A protein surface built mostly from loops poses an awkward chemical problem. Its exposed backbone groups and charges are already well served by water, so a binder must replace the hydrogen bonds it displaces while fitting closely against whatever nonpolar surface is available. Such a site, on a cupin type-2 domain-containing protein from Ilumatobacter, was the target for a helical minibinder of 72 residues.

Target sequence: MCFMCVDDVEWEQLDWGSTGWVVRPQNVADASKMCVLDVKLDIGKGHDFHTHPNQEEIILVRSGTVEQWIGRERKFLTAGDSAFIPMGQVHASFVPTDAREPVRLFVVLGPSFGPNGYEAVDCSTEEPWASLRPT

Starting binder sequence: SEEKERKRRANRELAAGVLAQLAERYPKAAEIGRELGKRIKSSVIYINELVKALGVPPQEAGQIIYEELRKQ

Co-folded model of the target and the binder:
Amino acid sequence: MCFMCVDDVEWEQLDWGSTGWVVRPQNVADASKMCVLDVKLDIGKGHDFHTHPNQEEIILVRSGTVEQWIGRERKFLTAGDSAFIPMGQVHASFVPTDAREPVRLFVVLGPSFGPNGYEAVDCSTEEPWASLRPT
Amino acid sequence: SEEKERKRRANRELAAGVLAQLAERYPKAAEIGRELGKRIKSSVIYINELVKALGVPPQEAGQIIYEELRKQ
Repeated sequence: MCFMCVDDVEWEQLDWGSTGWVVRPQNVADASKMCVLDVKLDIGKGHDFHTHPNQEEIILVRSGTVEQWIGRERKFLTAGDSAFIPMGQVHASFVPTDAREPVRLFVVLGPSFGPNGYEAVDCSTEEPWASLRPT
Repeated sequence: SEEKERKRRANRELAAGVLAQLAERYPKAAEIGRELGKRIKSSVIYINELVKALGVPPQEAGQIIYEELRKQ
């Protein structure tokens, strides 16, 4: 019901890493305000520029060094650092190709929307986001 | 590419749908939407700025955006 042991977290594999569903409507029926994710970003990968149109987000870095973008600003964050993403704010999280380890994040979004408590709109193909990171 | 164009079209449709719904409830939505459209090219940024400019409560804005996303 309210406890989530690490071995019971359901993981979804993605092109850039994986997402562990810690709290979402499907696994905690009473959770109506928050969605909570455990996130692993693979070296050289990232969740490209996107927005949560009406959800704010707090990202806590558990390990590794994440290249964190908020709008057009970038900062490298390490374990214990956090980033607050206002509702609708375009953002992205990457792990540099020369990183020594993957990145692990603990993420909370609110309010909860949709079947997973989490809605993202990809904007990586729109300018300026499509061109913001040189290759 | 076809995938990039599909995503951009989906985002344009989302923005248009959100504006249409807001125009039903907020008298200034059409005017503000036109002004924002002159300077904002990103559909996603447009939605965010429109919601802020109209003072739309977060829960209302979220419901409208979610409804429009479901149509895609």

All structures and outcomes here came from computational prediction, and none was measured in an assay. Each mutant was made from the current lead and compared with it. The first lead was the starting binder, which could not be placed reliably on the target, so its residues had no assignable contacts.

The first mutant changed Pro58 to Thr and Ala61 to Asn, both in binder helix 4. Its predicted affinity was lower than that of the current lead. No dependable binding geometry emerged to explain why.

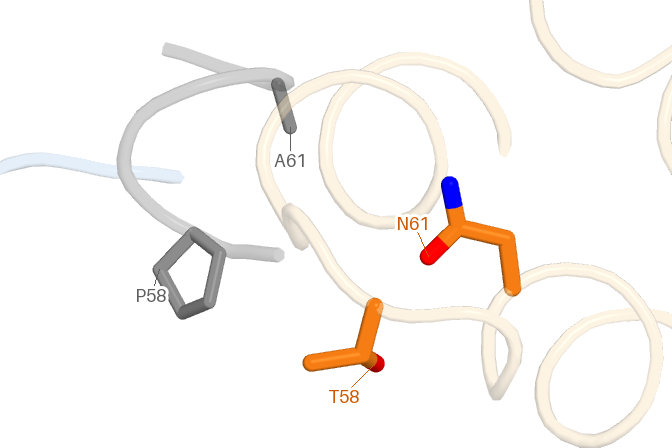
Pro58 to Thr and Ala61 to Asn, with old side chains gray and new ones orange; target residues, blue in other close-ups, are too distant to be drawn. Only one of the repeated predictions is pictured each time, with dashes for its possible hydrogen bonds; only those that persist from model to model count as bonds in the text.

In helix 1, Leu14 to Ile moved a side-chain branch closer to the backbone. The mutation appeared detrimental to predicted binding, and the binder's placement remained uncertain.

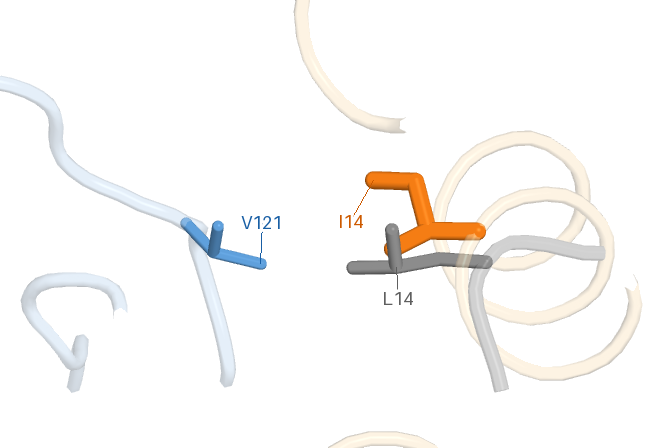
Leu14 to Ile, with target Val121.

Leu14 to Ala cut the same side chain back to a methyl group. This seemed to diminish computed affinity. No contacts could be assigned, but the two results together suggested that both the size and the shape of leucine mattered.

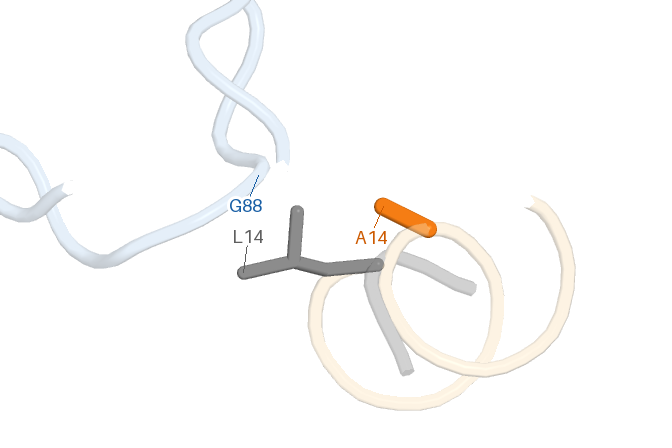
Leu14 to Ala in overlaid binders, with target Gly88.

Ser43 to Lys in helix 3 and Ala61 to Gln in helix 4 introduced longer polar side chains. Predicted affinity stayed about the same, with the interface still undefined, and neither mutation was kept.

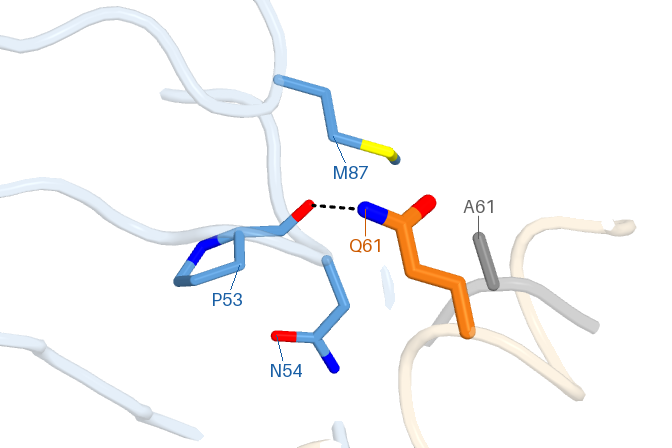
Ala61 to Gln, with target Pro53, Asn54 and Met87.

Gly62 to Leu added nonpolar bulk to helix 4. With this mutation, modelled affinity fell. Leucine usually favors a helix more than glycine does, and without a reliable complex the loss went unexplained.

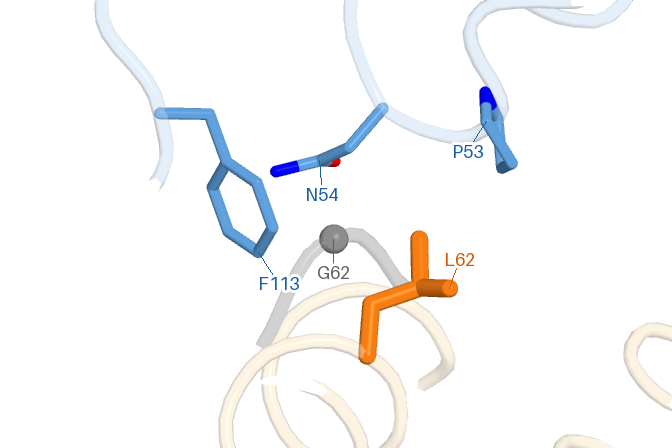
Gly62 to Leu, with target Pro53, Asn54 and Phe113.

Lys7 to Tyr exchanged a positive charge in helix 1 for an aromatic ring. The mutant's computed affinity was lower than the lead's. Loss of the charge may have mattered, though the binding geometry was too uncertain to tell.

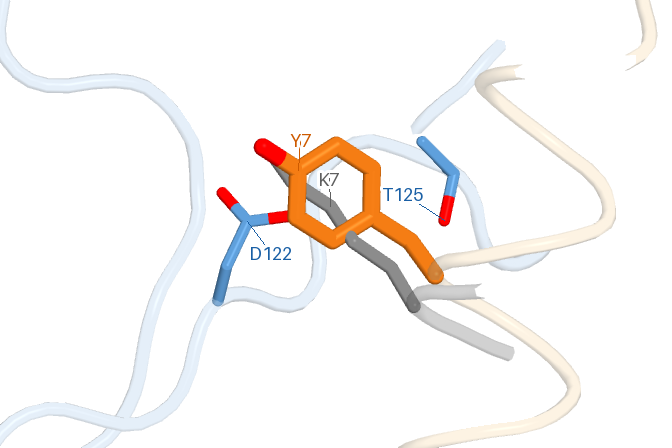
Lys7 to Tyr, with target Asp122 and Thr125.

Ile45 to Tyr replaced a branched aliphatic group in helix 3 with a phenol. It appeared largely inconsequential for predicted binding, left the placement unresolved and was set aside.

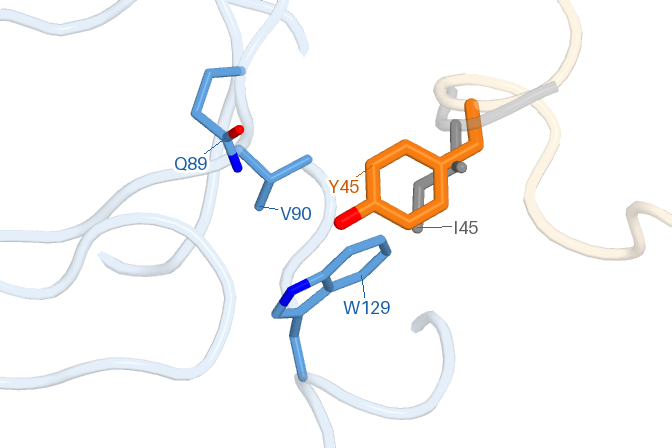
Ile45 to Tyr, with target Gln89, Val90 and Trp129.

Gly62 to Ser and Tyr66 to Gln gave helix 4 a small hydroxyl side chain and replaced a ring with an amide. The pair seemed to leave modelled affinity intact. Contacts were still unassignable, and the starting binder remained the lead.

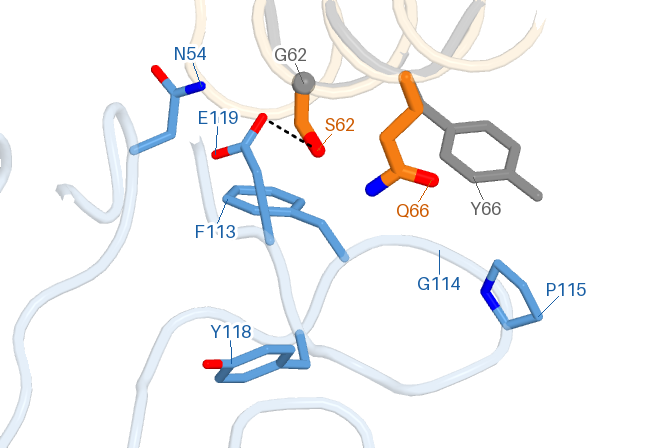
Gly62 to Ser and Tyr66 to Gln in overlaid binders, with target Asn54, Phe113, Tyr118 and Glu119.

Ser43 to Pro, at the start of helix 3, was combined with Leu69 to Lys in helix 4. Predicted affinity went up, and this mutant became the current lead. The binder now had a well-defined position: its Lys69 formed a salt bridge with target Glu119 and a hydrogen bond to the backbone of target Ala120, while Pro43 only grazed target Glu126. Leucine can make neither polar interaction, so lysine was a plausible anchor, although proline may also have helped by stiffening the backbone.

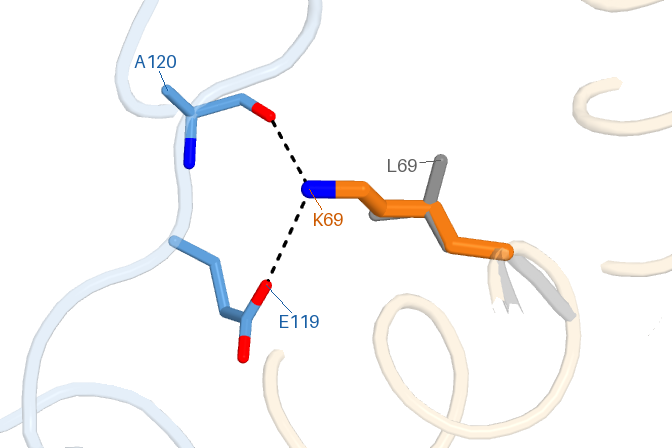
Leu69 to Lys in overlaid binders, with target Glu119 and Ala120.

Lys69 to Tyr put a phenol in place of the amine that engaged target Glu119 and Ala120. With this mutation, computed affinity fell, and the binder could no longer be placed with confidence. Because Pro43 was still present, the result supported an anchoring role for lysine, which was retained.

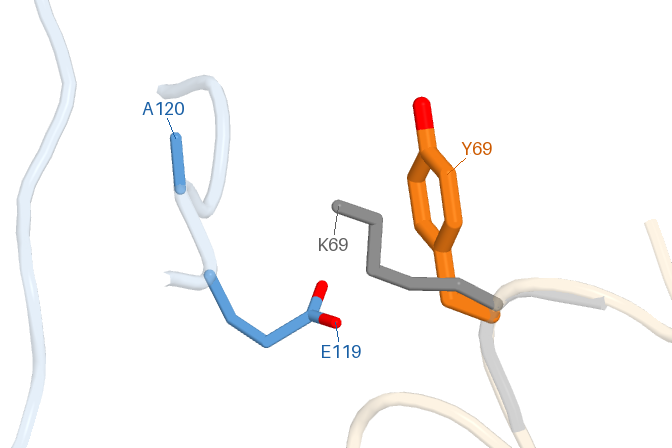
Lys69 to Tyr in overlaid binders, with target Glu119 and Ala120.

Gly62 to Tyr enlarged a residue that lightly brushed target Phe113, Gly114, Pro115 and Glu119. Predicted affinity was about the same as the lead's, so glycine stayed. The ring lay against Phe113, Gly114 and Glu119, and binder Pro43 and Gln59 gained packing, but binder Asn48, Pro58 and Ala61 lost some. The gains and losses probably offset each other.

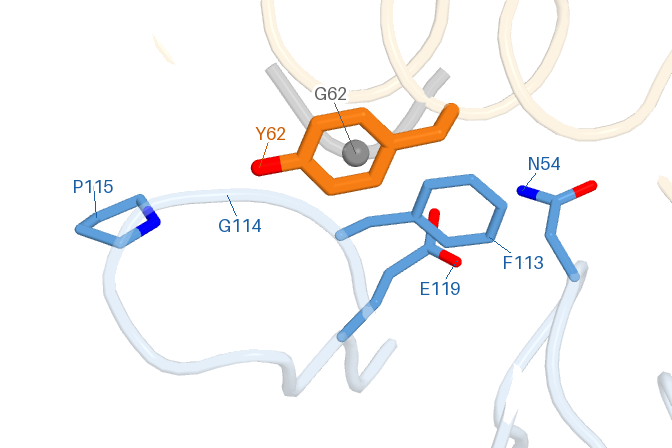
Gly62 to Tyr, with target Asn54, Phe113, Gly114, Pro115 and Glu119.

Asn11 to Arg in helix 1 was paired with Gln63 to Met in helix 4. The asparagine had hydrogen-bonded to the backbone of target Asp122, while the glutamine skimmed target Gly114 and Pro115. The pair appeared severely detrimental to predicted binding, and no trustworthy complex remained. Arginine may have been too long to preserve the backbone bond, but its effect could not be separated from that of methionine.

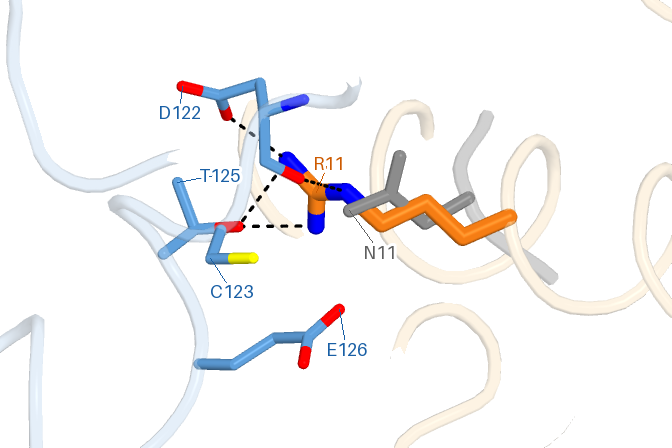
Asn11 to Arg, with target Asp122, Cys123, Thr125 and Glu126.

Ala61 to Leu extended a helix 4 side chain that rested on target Phe113. It seemed to enhance modelled affinity and was carried forward. Leu61 packed instead against target Pro53 and Asn54, while binder Pro58 gained a backbone hydrogen bond to Asn54 and packing against Asn54 and Met87. Binder Val44 and Asn48 gave up some contacts. Leucine's nonpolar reach toward the target's proline ring probably seated the helix better. Polar Asn and Gln had brought no gain here, though both came in double mutants of the starting binder.

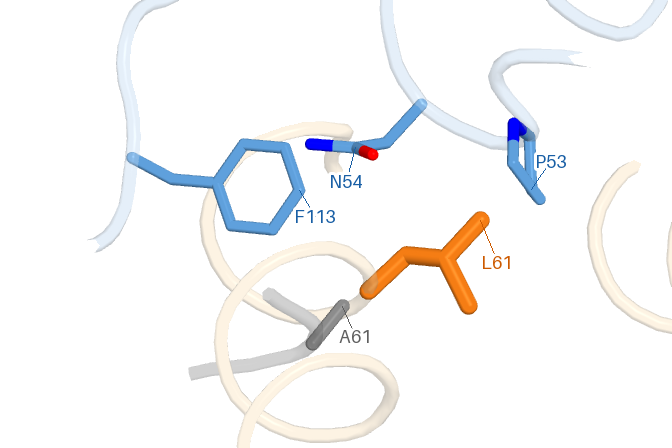
Ala61 to Leu, with target Pro53, Asn54 and Phe113.

Tyr66 to Leu replaced a helix 4 ring that lay across target Phe113, Gly114 and Pro115. Predicted affinity went up, making this the current lead. Leu66 kept the first two contacts and met Glu119 in place of Pro115. Binder Lys7 gained a salt bridge with target Asp122, the bridge from Lys69 to target Glu119 reappeared, and Val44 reached target Trp129, although Asn48 and Gln59 lost contacts. The smaller side chain may have let the charged partners settle together.

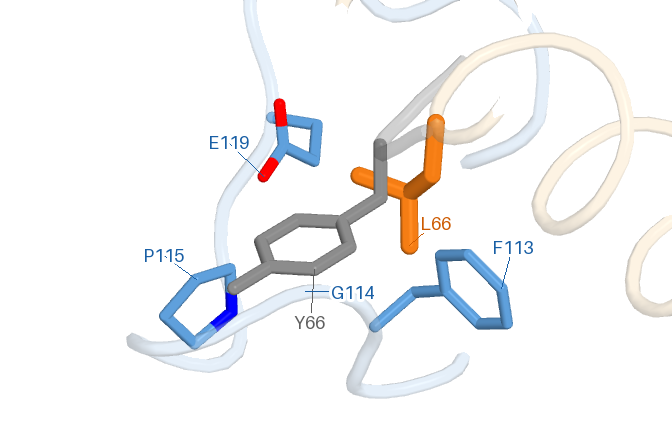
Tyr66 to Leu, with target Phe113, Gly114, Pro115 and Glu119.

Gln63 to Lys and Leu66 to Phe altered neighboring turns of helix 4. Gln63 had made only glancing contact with target Phe113, whereas Leu66 sat against Phe113, Gly114 and Glu119. With these mutations, computed affinity fell. Both new side chains packed against Phe113, but Phe66 traded Gly114 and Glu119 for Pro115. That contact recalled tyrosine and suggested that a ring fitted less well here, although the added charge could also have been responsible.

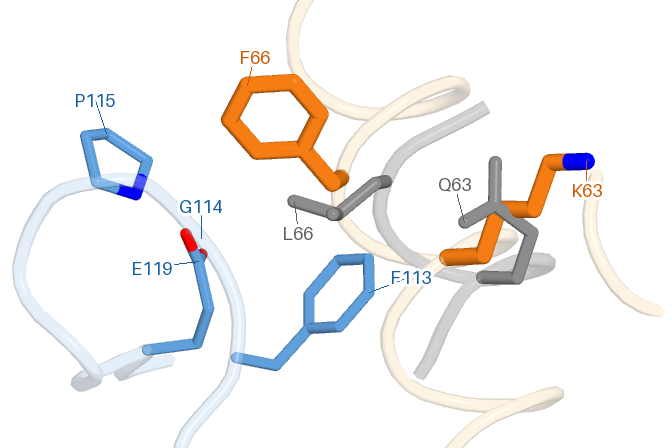
Gln63 to Lys and Leu66 to Phe, with target Phe113, Gly114, Pro115 and Glu119.

Tyr46 to Phe and Asn48 to Phe made helix 3 less polar. Tyr46 had no consistent target partner, and Asn48 rested on target Gly88. The mutant's predicted affinity was higher than the lead's, and both mutations were kept. Phe48 packed against target Thr51, while Phe46 still lacked a partner. Binder Val44 shifted from target Thr51 and Trp129 to Glu126, Lys7 added packing against target Asp122, and Arg8 exchanged a hydrogen bond to the target's Thr125 backbone for packing. Covering Thr51 with a ring was a plausible source of the gain, but neither mutation was tested alone.

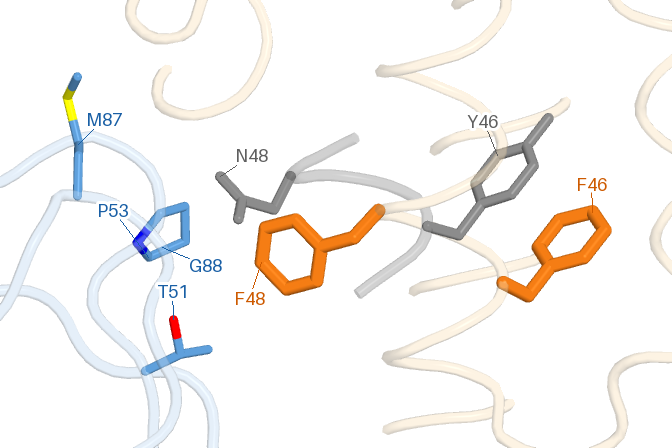
Tyr46 to Phe and Asn48 to Phe, with target Thr51, Pro53, Met87 and Gly88.

This mutant was the best design overall, carrying Pro43, Phe46, Phe48, Leu61, Leu66 and Lys69. It had a confidently modelled interface and was predicted to bind far better than the starting binder.

Final binder sequence: SEEKERKRRANRELAAGVLAQLAERYPKAAEIGRELGKRIKSPVIFIFELVKALGVPPQELGQIILEEKRKQ

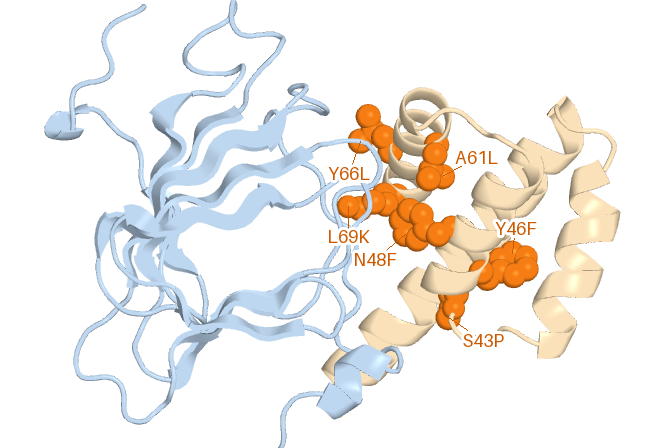
The final complex, with the target pale blue, the binder pale orange and side chains that differ from the start as orange spheres.

For this target, the predictions favored polar anchors around closely fitted nonpolar packing. Binder Lys69 and Lys7 supplied positive charges for target Glu119 and Asp122, while the short amide of Asn11 hydrogen-bonded to the target's Asp122 backbone and to Glu126. Leucine was preferred at binder positions 14, 61 and 66, against target Val121, Pro53 and Phe113 respectively. Binder Pro58 against target Asn54 and Met87, and Phe48 against target Thr51, extended the packing, though their individual contributions were less certain. The predictions argued against replacing either anchoring lysine with tyrosine and against shortening or reshaping Leu14. More tentatively, they disfavored arginine at position 11 and an aromatic ring at 66. Added bulk at position 62 brought no predicted benefit, even when it made new contacts.